User: The target is a bacterial four helix bundle protein: MEELSVITIAFEIYKKLLELNTKLDRKYRYSLGEQTIKSWTGCTEQLLLAKHAPKPLKASYLLKANSLAEMTSLHLRAILELKLVNETNVLKIQARLSEARRMTGGWLKSVQ

The starting minibinder is: NMSPEVKKKTKAYQKEIKKFVKKGEDAEKNGDPPEKAISYYEQGIEAFKELLKLLFKEKLDDLAIKTLAILEKVQEPIDQLKAQL

A model of the two together, with the target as the first chain:
């Protein structure tokens, strides 16, 4: 159940990041914006690997997912601090990301 | 775990938020021009945003999520008032 929920949230965040990226000026869209999306899709890939992996192997994928989610959070913080888009939109994504990270952490704890 | 400095800043922002939200609500109750209520609410919104940035930076995610939910509720009356103008 948590596995399915975190993947659903991951897809929601992906859509929001794509939408956010359309609001960035061109010079950031293909740099910071693309990096943000890339770190998140990398996180989602690790979550999918963890979903399908045998239980003893899940922890490695979940640790990588946690790292990539944290990278995504850092990119969003950069977008926020550089005032590149509407702050409320970024903060909403950060909140959703925080929920996904908690689910990932709980999942990691359950398989260790 | 919240450091004393972060706790003090959080309390200060929360106090500022409550003050401006109440001023906005009072302006509406008093029948003041909508622009006055909007101005007070927007000052509260700016303090909300600064608090949220602090909370996410300090990894106080539970409090950040709760704070964001309150921000969204305060945004609704602002949007409604602006629509009347």
């Amino acid at each position: 159940m948590e596995e399915l929920s975190v993947i659903t949230i991951a897809f929601e965040i992906y859509k929001k990041l794509l939408e956010l990226n359309t609001k960035l000026d061109r010079k950031y869209r293909y740099s910071l914006g693309e990096q943000t999306i890339k770190s998140w899709t990398g996180c989602t890939e690790q979550l999918l690997l963890a979903k399908h992996a045998p239980k003893p192997l899940k922890a490695s994928y979940l640790l990588k997912a946690n790292s990539l989610a944290e990278m995504t959070s850092l990119h969003l913080r950069a977008i926020l601090e550089l005032k590149l888009v509407n702050e409320t939109n970024v903060l909403k994504i950060q909140a959703r990301l925080s929920e996904a990270r908690r689910m990932t952490g709980g999942w990691l704890k359950s398989v260790q | 775990n919240m450091s004393p400095e972060v706790k003090k800043k959080t309390k200060a922002y929360q106090k500022e938020i409550k003050k401006f939200v109440k001023k906005g609500e009072d302006a509406e109750k008093n029948g003041d021009p909508p622009e006055k209520a909007i101005s007070y609410y927007e000052q509260g919104i700016e303090a909300f945003k600064e608090l949220l940035k602090l909370l996410f930076k300090e990894k106080l995610d539970d409090l950040a999520i709760k704070t964001l939910a309150i921000l969204e509720k305060v945004q609704e009356p602002i949007d409604q008032l602006k629509a009347q103008l």

All structures and binding effects discussed here are computed predictions, not laboratory measurements.

Should I expect Phe56→Ile/Lys59→Met/Asp61→Gly/Ile65→Trp in the binder to leave binding intact, or change it?

Advisor: Change it, much for the worse, by prediction. In the starting design, Phe56 rests against target Leu91, Gln94 and Ala95, Lys59 pairs with target Glu70, Asp61 hydrogen-bonds to target Ser98, and Ile65 meets target Ala95. The candidate has no reliable bound structure, and no single substitution can be blamed.

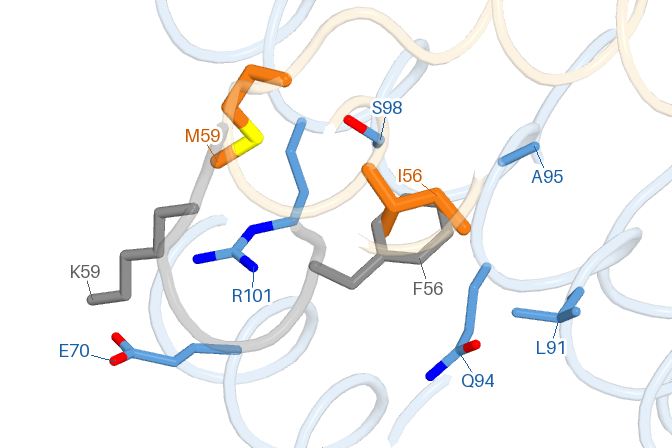
Phe56→Ile/Lys59→Met, with old side chains gray, new ones orange, and target Glu70, Leu91, Gln94, Ala95, Ser98 and Arg101 blue. Each close-up shows one of several predicted models, with close polar atoms joined by dashes; a bond that most other predictions lack is treated as absent in the text.

User: Is Glu46→Asn/Lys59→Leu/Asp62→Glu/Glu72→Ile better, worse, or the same as the starting design?

Advisor: Predicted to be far worse. It removes a negative charge near target Glu87, but also alters the residues forming salt bridges with target Glu70, Arg102 and Lys92. Leucine and isoleucine cannot form such bridges, and no dependable docking emerges.

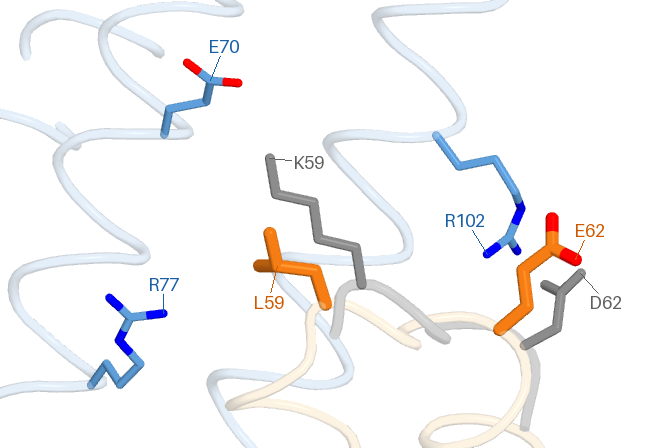
Asp62→Glu/Lys59→Leu with target Glu70, Arg77 and Arg102.

User: For Leu68→Met/Leu71→Phe, which way does binding move, if at all?

Advisor: Sharply upward in the predictions, making this the current lead. On the binder's third helix, Leu68 meets only target Lys92, whereas the longer, flexible methionine lies across target Leu91, Lys92 and Ala95. Phe71 grazes target Thr88, where leucine has no lasting contact. Elsewhere, binder Asp61 gains a salt bridge to target Arg101. Fuller coverage of the target helix plausibly helps, though the credit cannot be divided.

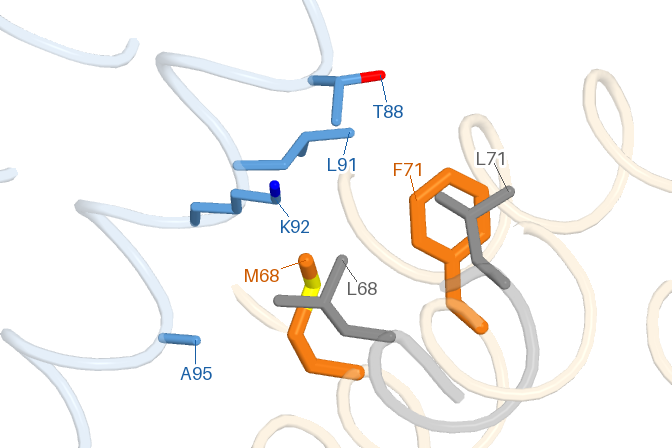
Leu68→Met/Leu71→Phe with target Thr88, Leu91, Lys92 and Ala95.

User: Is this binder improved by Ser39→Ala/Lys59→Gln?

Advisor: It appears not; predicted binding is about the same, so the lead stays. Binder position 39 is off the interface. In the loop, Gln59 trades a salt bridge with target Glu70 for hydrogen bonds to target Glu70 and Arg101, suggesting that a charge is dispensable here.

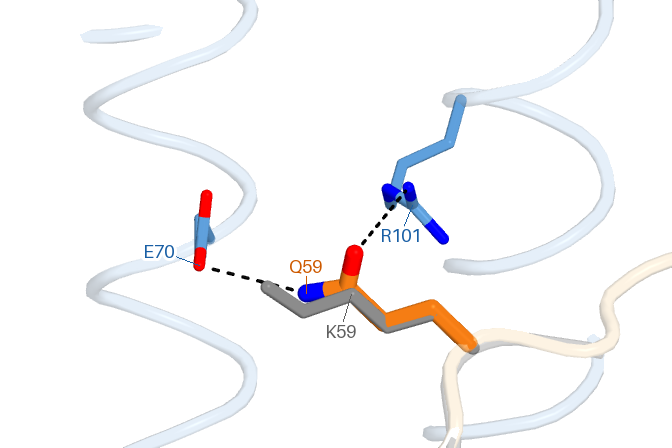
Lys59→Gln with target Glu70 and Arg101.

User: Does Lys49→Met/Leu52→Ala/Lys59→Arg/Phe71→Pro outperform the current lead?

Advisor: No, it is predicted to underperform badly, with no trustworthy placement on the target. The lead's Lys49 and Leu52 both press against target Leu91. Alanine offers less surface there, and proline may disrupt the binder's third helix.

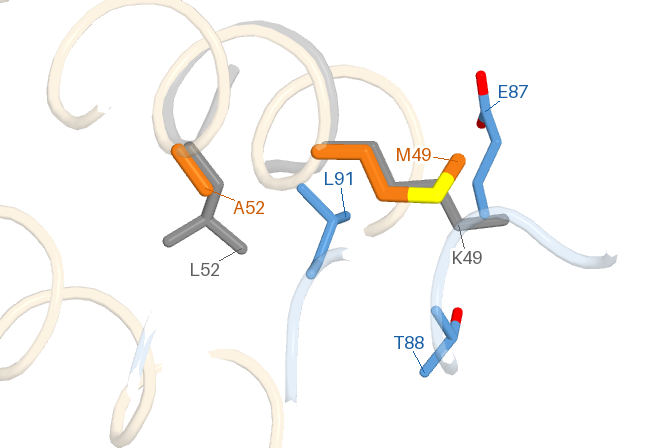
Lys49→Met/Leu52→Ala, overlaid on the earlier pose, with target Glu87, Thr88 and Leu91.

User: Should I expect Glu46→Lys/Met68→Ile to leave binding intact, or change it?

Advisor: Change it, for the worse, in the model. Lys46 removes the like-charge pairing with target Glu87 but finds no partner. Ile68 keeps target Ala95 while losing target Leu91 and Lys92, so a shorter, branched chain seems to lack the reach.

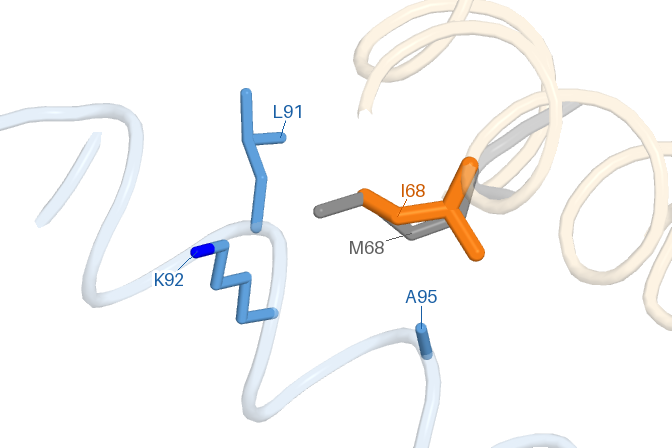
Met68→Ile with target Leu91, Lys92 and Ala95.

User: Is Lys53→Met/Asp61→Asn better, worse, or the same?

Advisor: Much worse, as computed. The lead's Lys53 forms a salt bridge with target Glu87, and its Asp61 with target Arg101. Both replacements keep roughly the size but drop the charge, which may explain why no convincing complex forms.

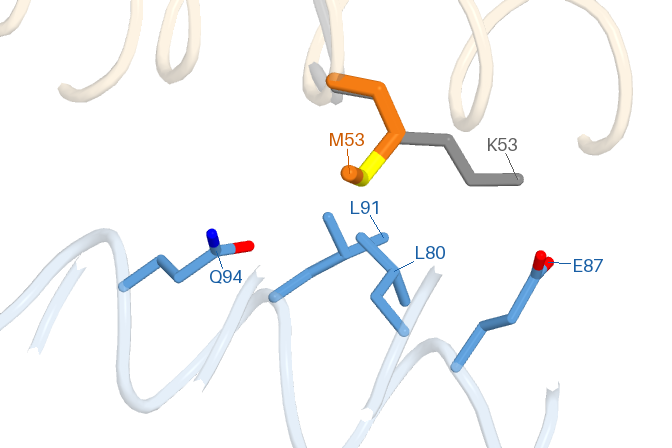
Lys53→Met, overlaid on the earlier pose, with target Leu80, Glu87, Leu91 and Gln94.

User: For Lys53→Val/Lys57→Gly, what is the direction of any change?

Advisor: Steeply downward for predicted binding. Val53 loses the bridge to target Glu87 and only brushes target Leu80 and Leu91. Gly57 hardly reaches target Arg77, which lysine leans against. The long lysine stems probably matter as packing surfaces, and glycine may also loosen the helix.

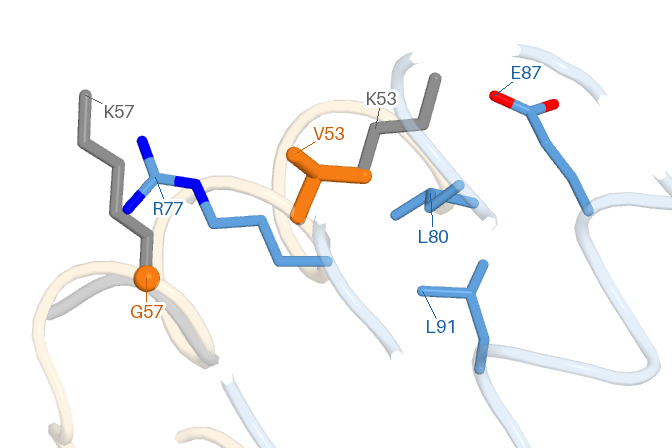
Lys53→Val/Lys57→Gly with target Arg77, Leu80, Glu87 and Leu91.

User: Is the binder improved by Thr10→Val/Lys57→Arg/Lys59→Gln/Pro77→Ala?

Advisor: It appears so; predicted binding improves, and this becomes the current lead. Arg57 still lies against target Arg77 despite their like charges, and Gln59 gives up the bridge to target Glu70 while hydrogen-bonding to target Arg101. Binder Val10 and Ala77 are off the interface, though removing proline could steady the third helix. Lys59→Gln also appears in a neutral candidate, so it may not be the cause.

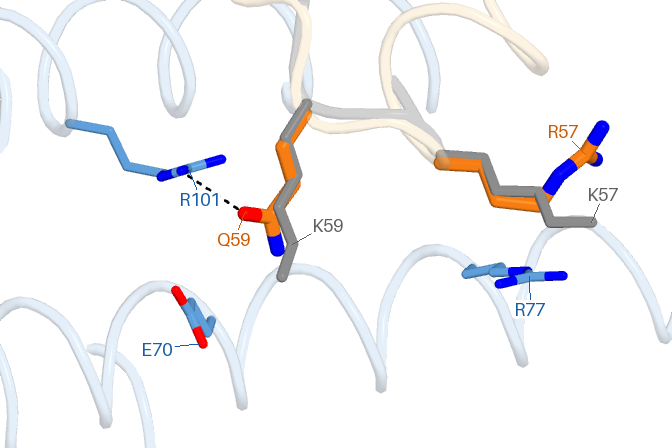
Lys59→Gln/Lys57→Arg with target Glu70, Arg77 and Arg101.

User: Does Glu25→Gln/Phe48→Leu outperform the current lead?

Advisor: Yes, it is predicted to outperform, and both substitutions carry forward. Neither position holds a contact with the target before or after, so contacts do not explain the gain. An effect on the binder's own fold is possible.

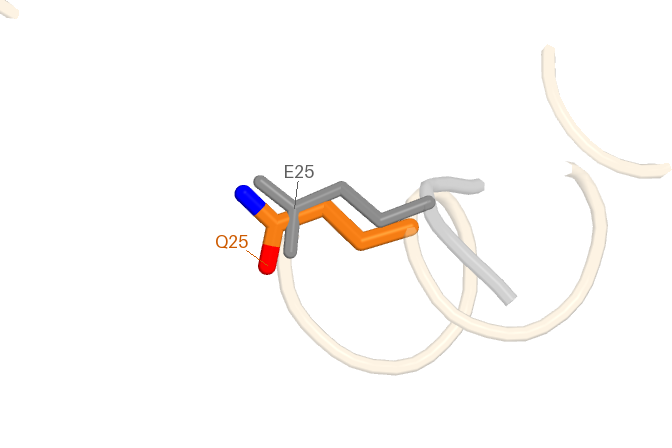
Glu25→Gln, with no target residue near enough to draw.

User: Should I expect Phe71→Gln/Glu72→Ile to leave binding intact, or change it?

Advisor: Change it, greatly for the worse, with no reliable complex predicted. In the current lead, Phe71 sits against target Thr88, while Glu72 has no stable partner on the target. Losing the aromatic ring is thus the likelier cause, though it is not isolated.

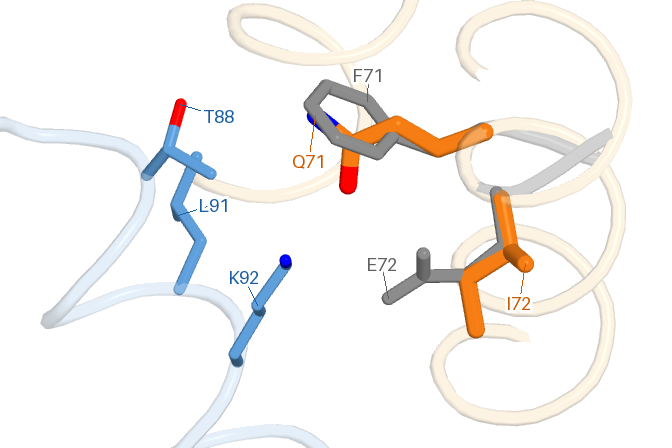
Phe71→Gln/Glu72→Ile, overlaid on the earlier pose, with target Thr88, Leu91 and Lys92.

User: Is Lys53→Tyr/Gln59→Ile better, worse, or the same?

Advisor: Far worse, by prediction. Tyr53 contacts target Leu80 and Leu91 but reduces the salt bridge with target Glu87 to a hydrogen bond. Ile59 loses glutamine's hydrogen bonds to target Glu70 and Arg101, setting a nonpolar chain against that glutamate. The new packing apparently cannot replace these polar interactions.

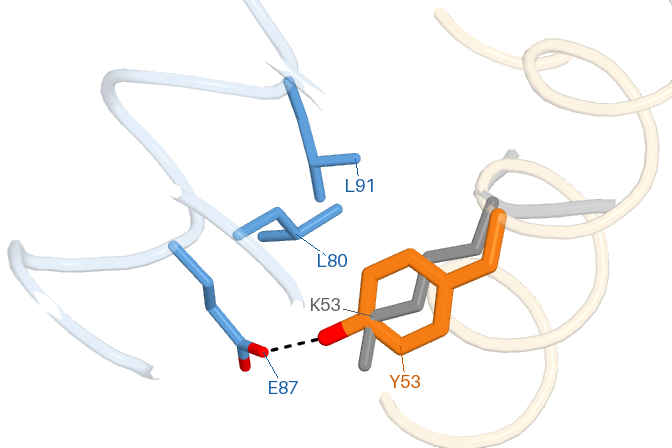
Lys53→Tyr with target Leu80, Glu87 and Leu91.

User: For Arg57→Lys/Gln59→Lys/Met68→Phe/Phe71→Leu, which way does binding move, if at all?

Advisor: Downward: modelled binding deteriorates. Lys57 stays against target Arg77, and Lys59 regains the bridge to target Glu70 but leaves target Arg101. The rigid Phe68 misses target Leu91, and Leu71 loses target Thr88. Where the nonpolar bulk reaches seems to matter.

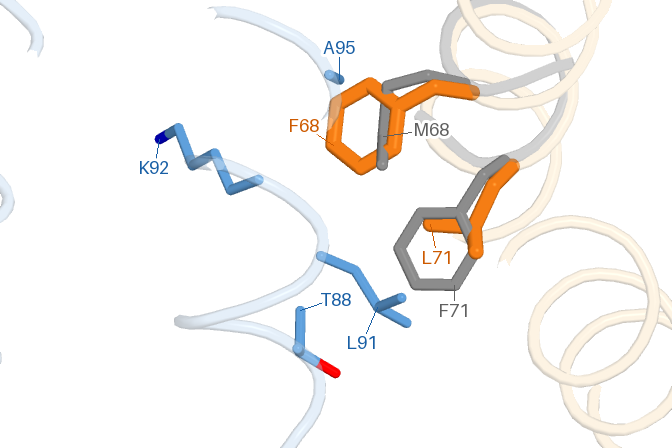
Met68→Phe/Phe71→Leu with target Thr88, Leu91, Lys92 and Ala95.

User: Is the binder improved by Lys49→His/Arg57→Gln/Phe71→Glu/Glu72→Ala?

Advisor: It appears not; predicted binding worsens greatly, and the docking is uncertain. The lead's Lys49 bridges to target Glu87 and rests on target Leu91, a role that shorter, mostly neutral histidine probably fills poorly. Contacts with target Arg77 and Thr88 are also at risk.

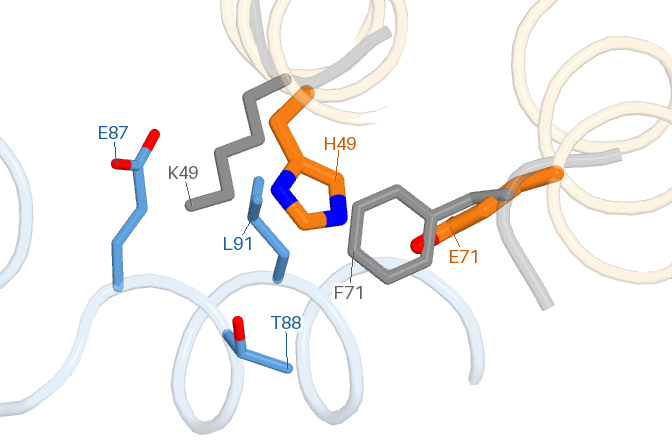
Lys49→His/Phe71→Glu with target Glu87, Thr88 and Leu91.

User: Does Leu52→Ala/Ile65→Val outperform the current lead?

Advisor: No, it underperforms in the predictions. Ala52 still meets target Leu91. Ile65 lies along target Ser98, Glu99 and Arg102, whereas valine meets target Ala95 and Glu99. Binder Gln59 also loses its hold on target Glu70 and Arg101, suggesting that the smaller side chains let the binder shift.

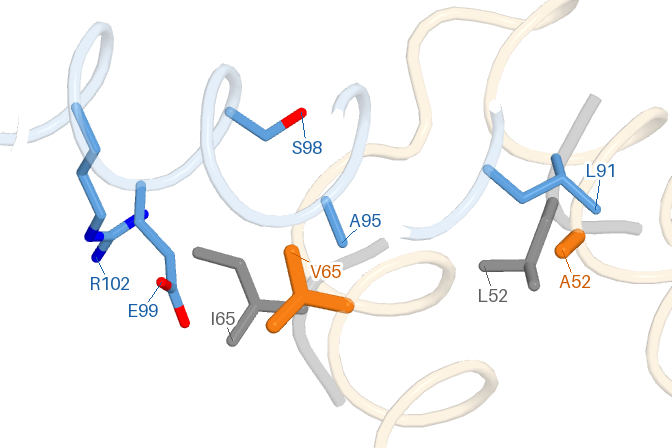
Ile65→Val/Leu52→Ala with target Leu91, Ala95, Ser98, Glu99 and Arg102.

User: Should I expect Leu52→Val/Arg57→Met/Asp62→Ile/Glu72→Asp to leave binding intact, or change it?

Advisor: Expect a large change for the worse. Val52 keeps target Leu91, but Met57 only skims target Arg77 and Glu81, and Asp72 just reaches target Lys92. Ile62 forfeits the salt bridge to target Arg102, and binder Gln59 loses its hydrogen bonds. These losses probably add up.

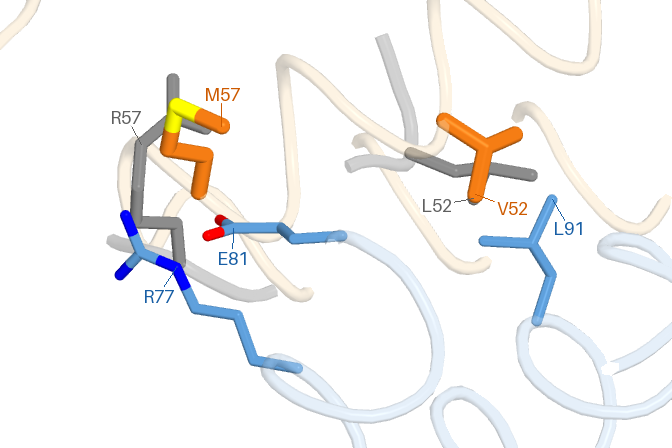
Arg57→Met/Leu52→Val with target Arg77, Glu81 and Leu91.

User: Is Ala64→Leu/Ile65→Gln better, worse, or the same?

Advisor: Predicted to be much worse. Ala64 only grazes target Ser98, while leucine presses on target Gln94 and Ala95. Gln65 retains only target Glu99. Binder Lys49 loses target Glu87 and Leu91, and binder Phe56 exchanges target Ala95 for target Leu76 and Arg77. The added bulk may push the binder out of position.

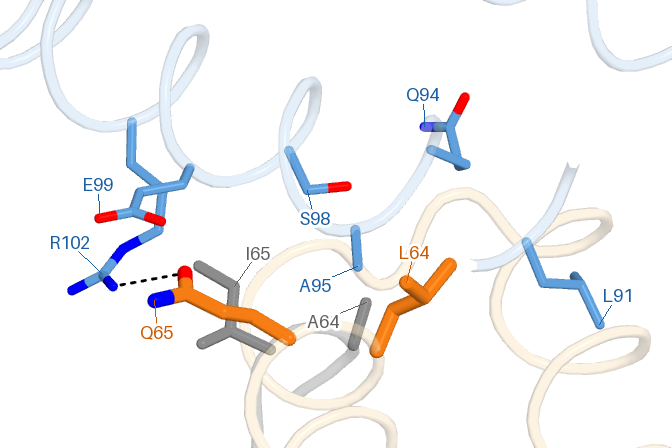
Ile65→Gln/Ala64→Leu with target Leu91, Gln94, Ala95, Ser98, Glu99 and Arg102.

User: For Arg57→Lys/Ile65→Glu, what is the direction of any change?

Advisor: Strongly downward, as computed. Lys57 keeps target Arg77, and Glu65 even gains a salt bridge with target Arg102. However, it also lies against target Glu99, and binder Asp61 fits less closely against target Arg101. Partly burying a charge beside another acid may cost more than the bridge returns.

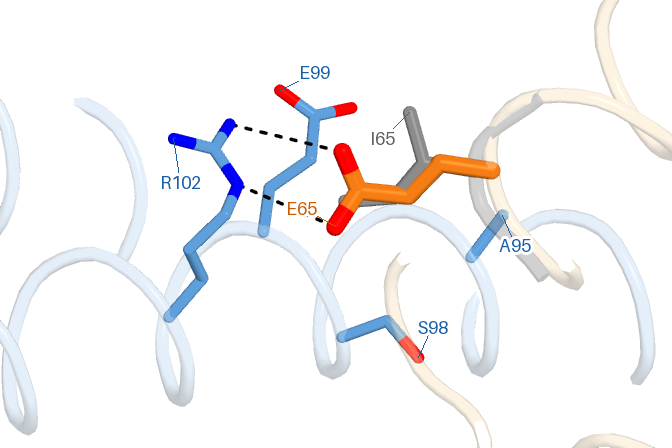
Ile65→Glu with target Ala95, Ser98, Glu99 and Arg102.

User: Is the binder improved by Phe71→Asn/Glu72→Lys?

Advisor: It appears not; predicted binding falls sharply. Asn71 loses target Thr88, and Lys72, like the glutamate, finds no lasting partner. Binder Met68 also slips off target Lys92, and binder Gln59 loses its hydrogen bond to target Glu70. The ring may help seat the wider interface, though the charge reversal could contribute.

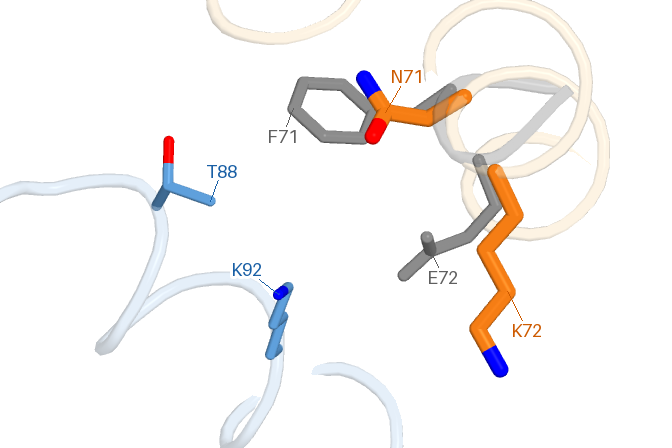
Phe71→Asn/Glu72→Lys with target Thr88 and Lys92.

User: Which design is best overall, and what does this target want from a binder?

Advisor: The best carries Thr10→Val/Glu25→Gln/Phe48→Leu/Lys57→Arg/Lys59→Gln/Leu68→Met/Leu71→Phe/Pro77→Ala. It is predicted to bind far better than the start, with a confidently modelled interface.

Its sequence is: NMSPEVKKKVKAYQKEIKKFVKKGQDAEKNGDPPEKAISYYEQGIEALKELLKLLFREQLDDLAIKTMAIFEKVQEAIDQLKAQL

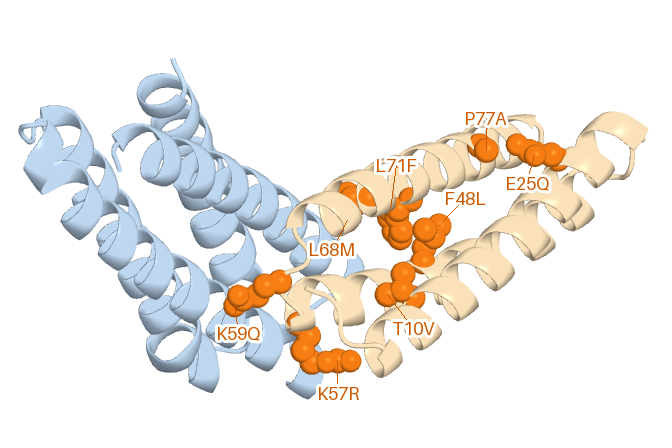
The final complex, with the target pale blue, the binder pale orange, and side chains that differ from the start as orange spheres.

The predictions favor a nonpolar center covering target Leu91 and Ala95, supplied by binder Leu52, Phe56 and a flexible Met68. Flanking it, they favor an aromatic Phe71 against target Thr88 and Ile65 along target Ser98, Glu99 and Arg102.

Around that center they favor matched polar partners: binder Lys49 and Lys53 for target Glu87, binder Asp61 for target Ser98 and Arg101, and binder Asp62 for target Arg102. A hydrogen-bonding Gln59 suits target Glu70 and Arg101, and a long side chain at binder position 57 reaches target Arg77.

They disfavor candidates that neutralize those salt bridges, shrink position 52, make 59 nonpolar, enlarge 64, make 65 or 71 polar, or replace Met68 with a branched or aromatic residue. Every candidate combines substitutions, so each single-position preference remains an inference.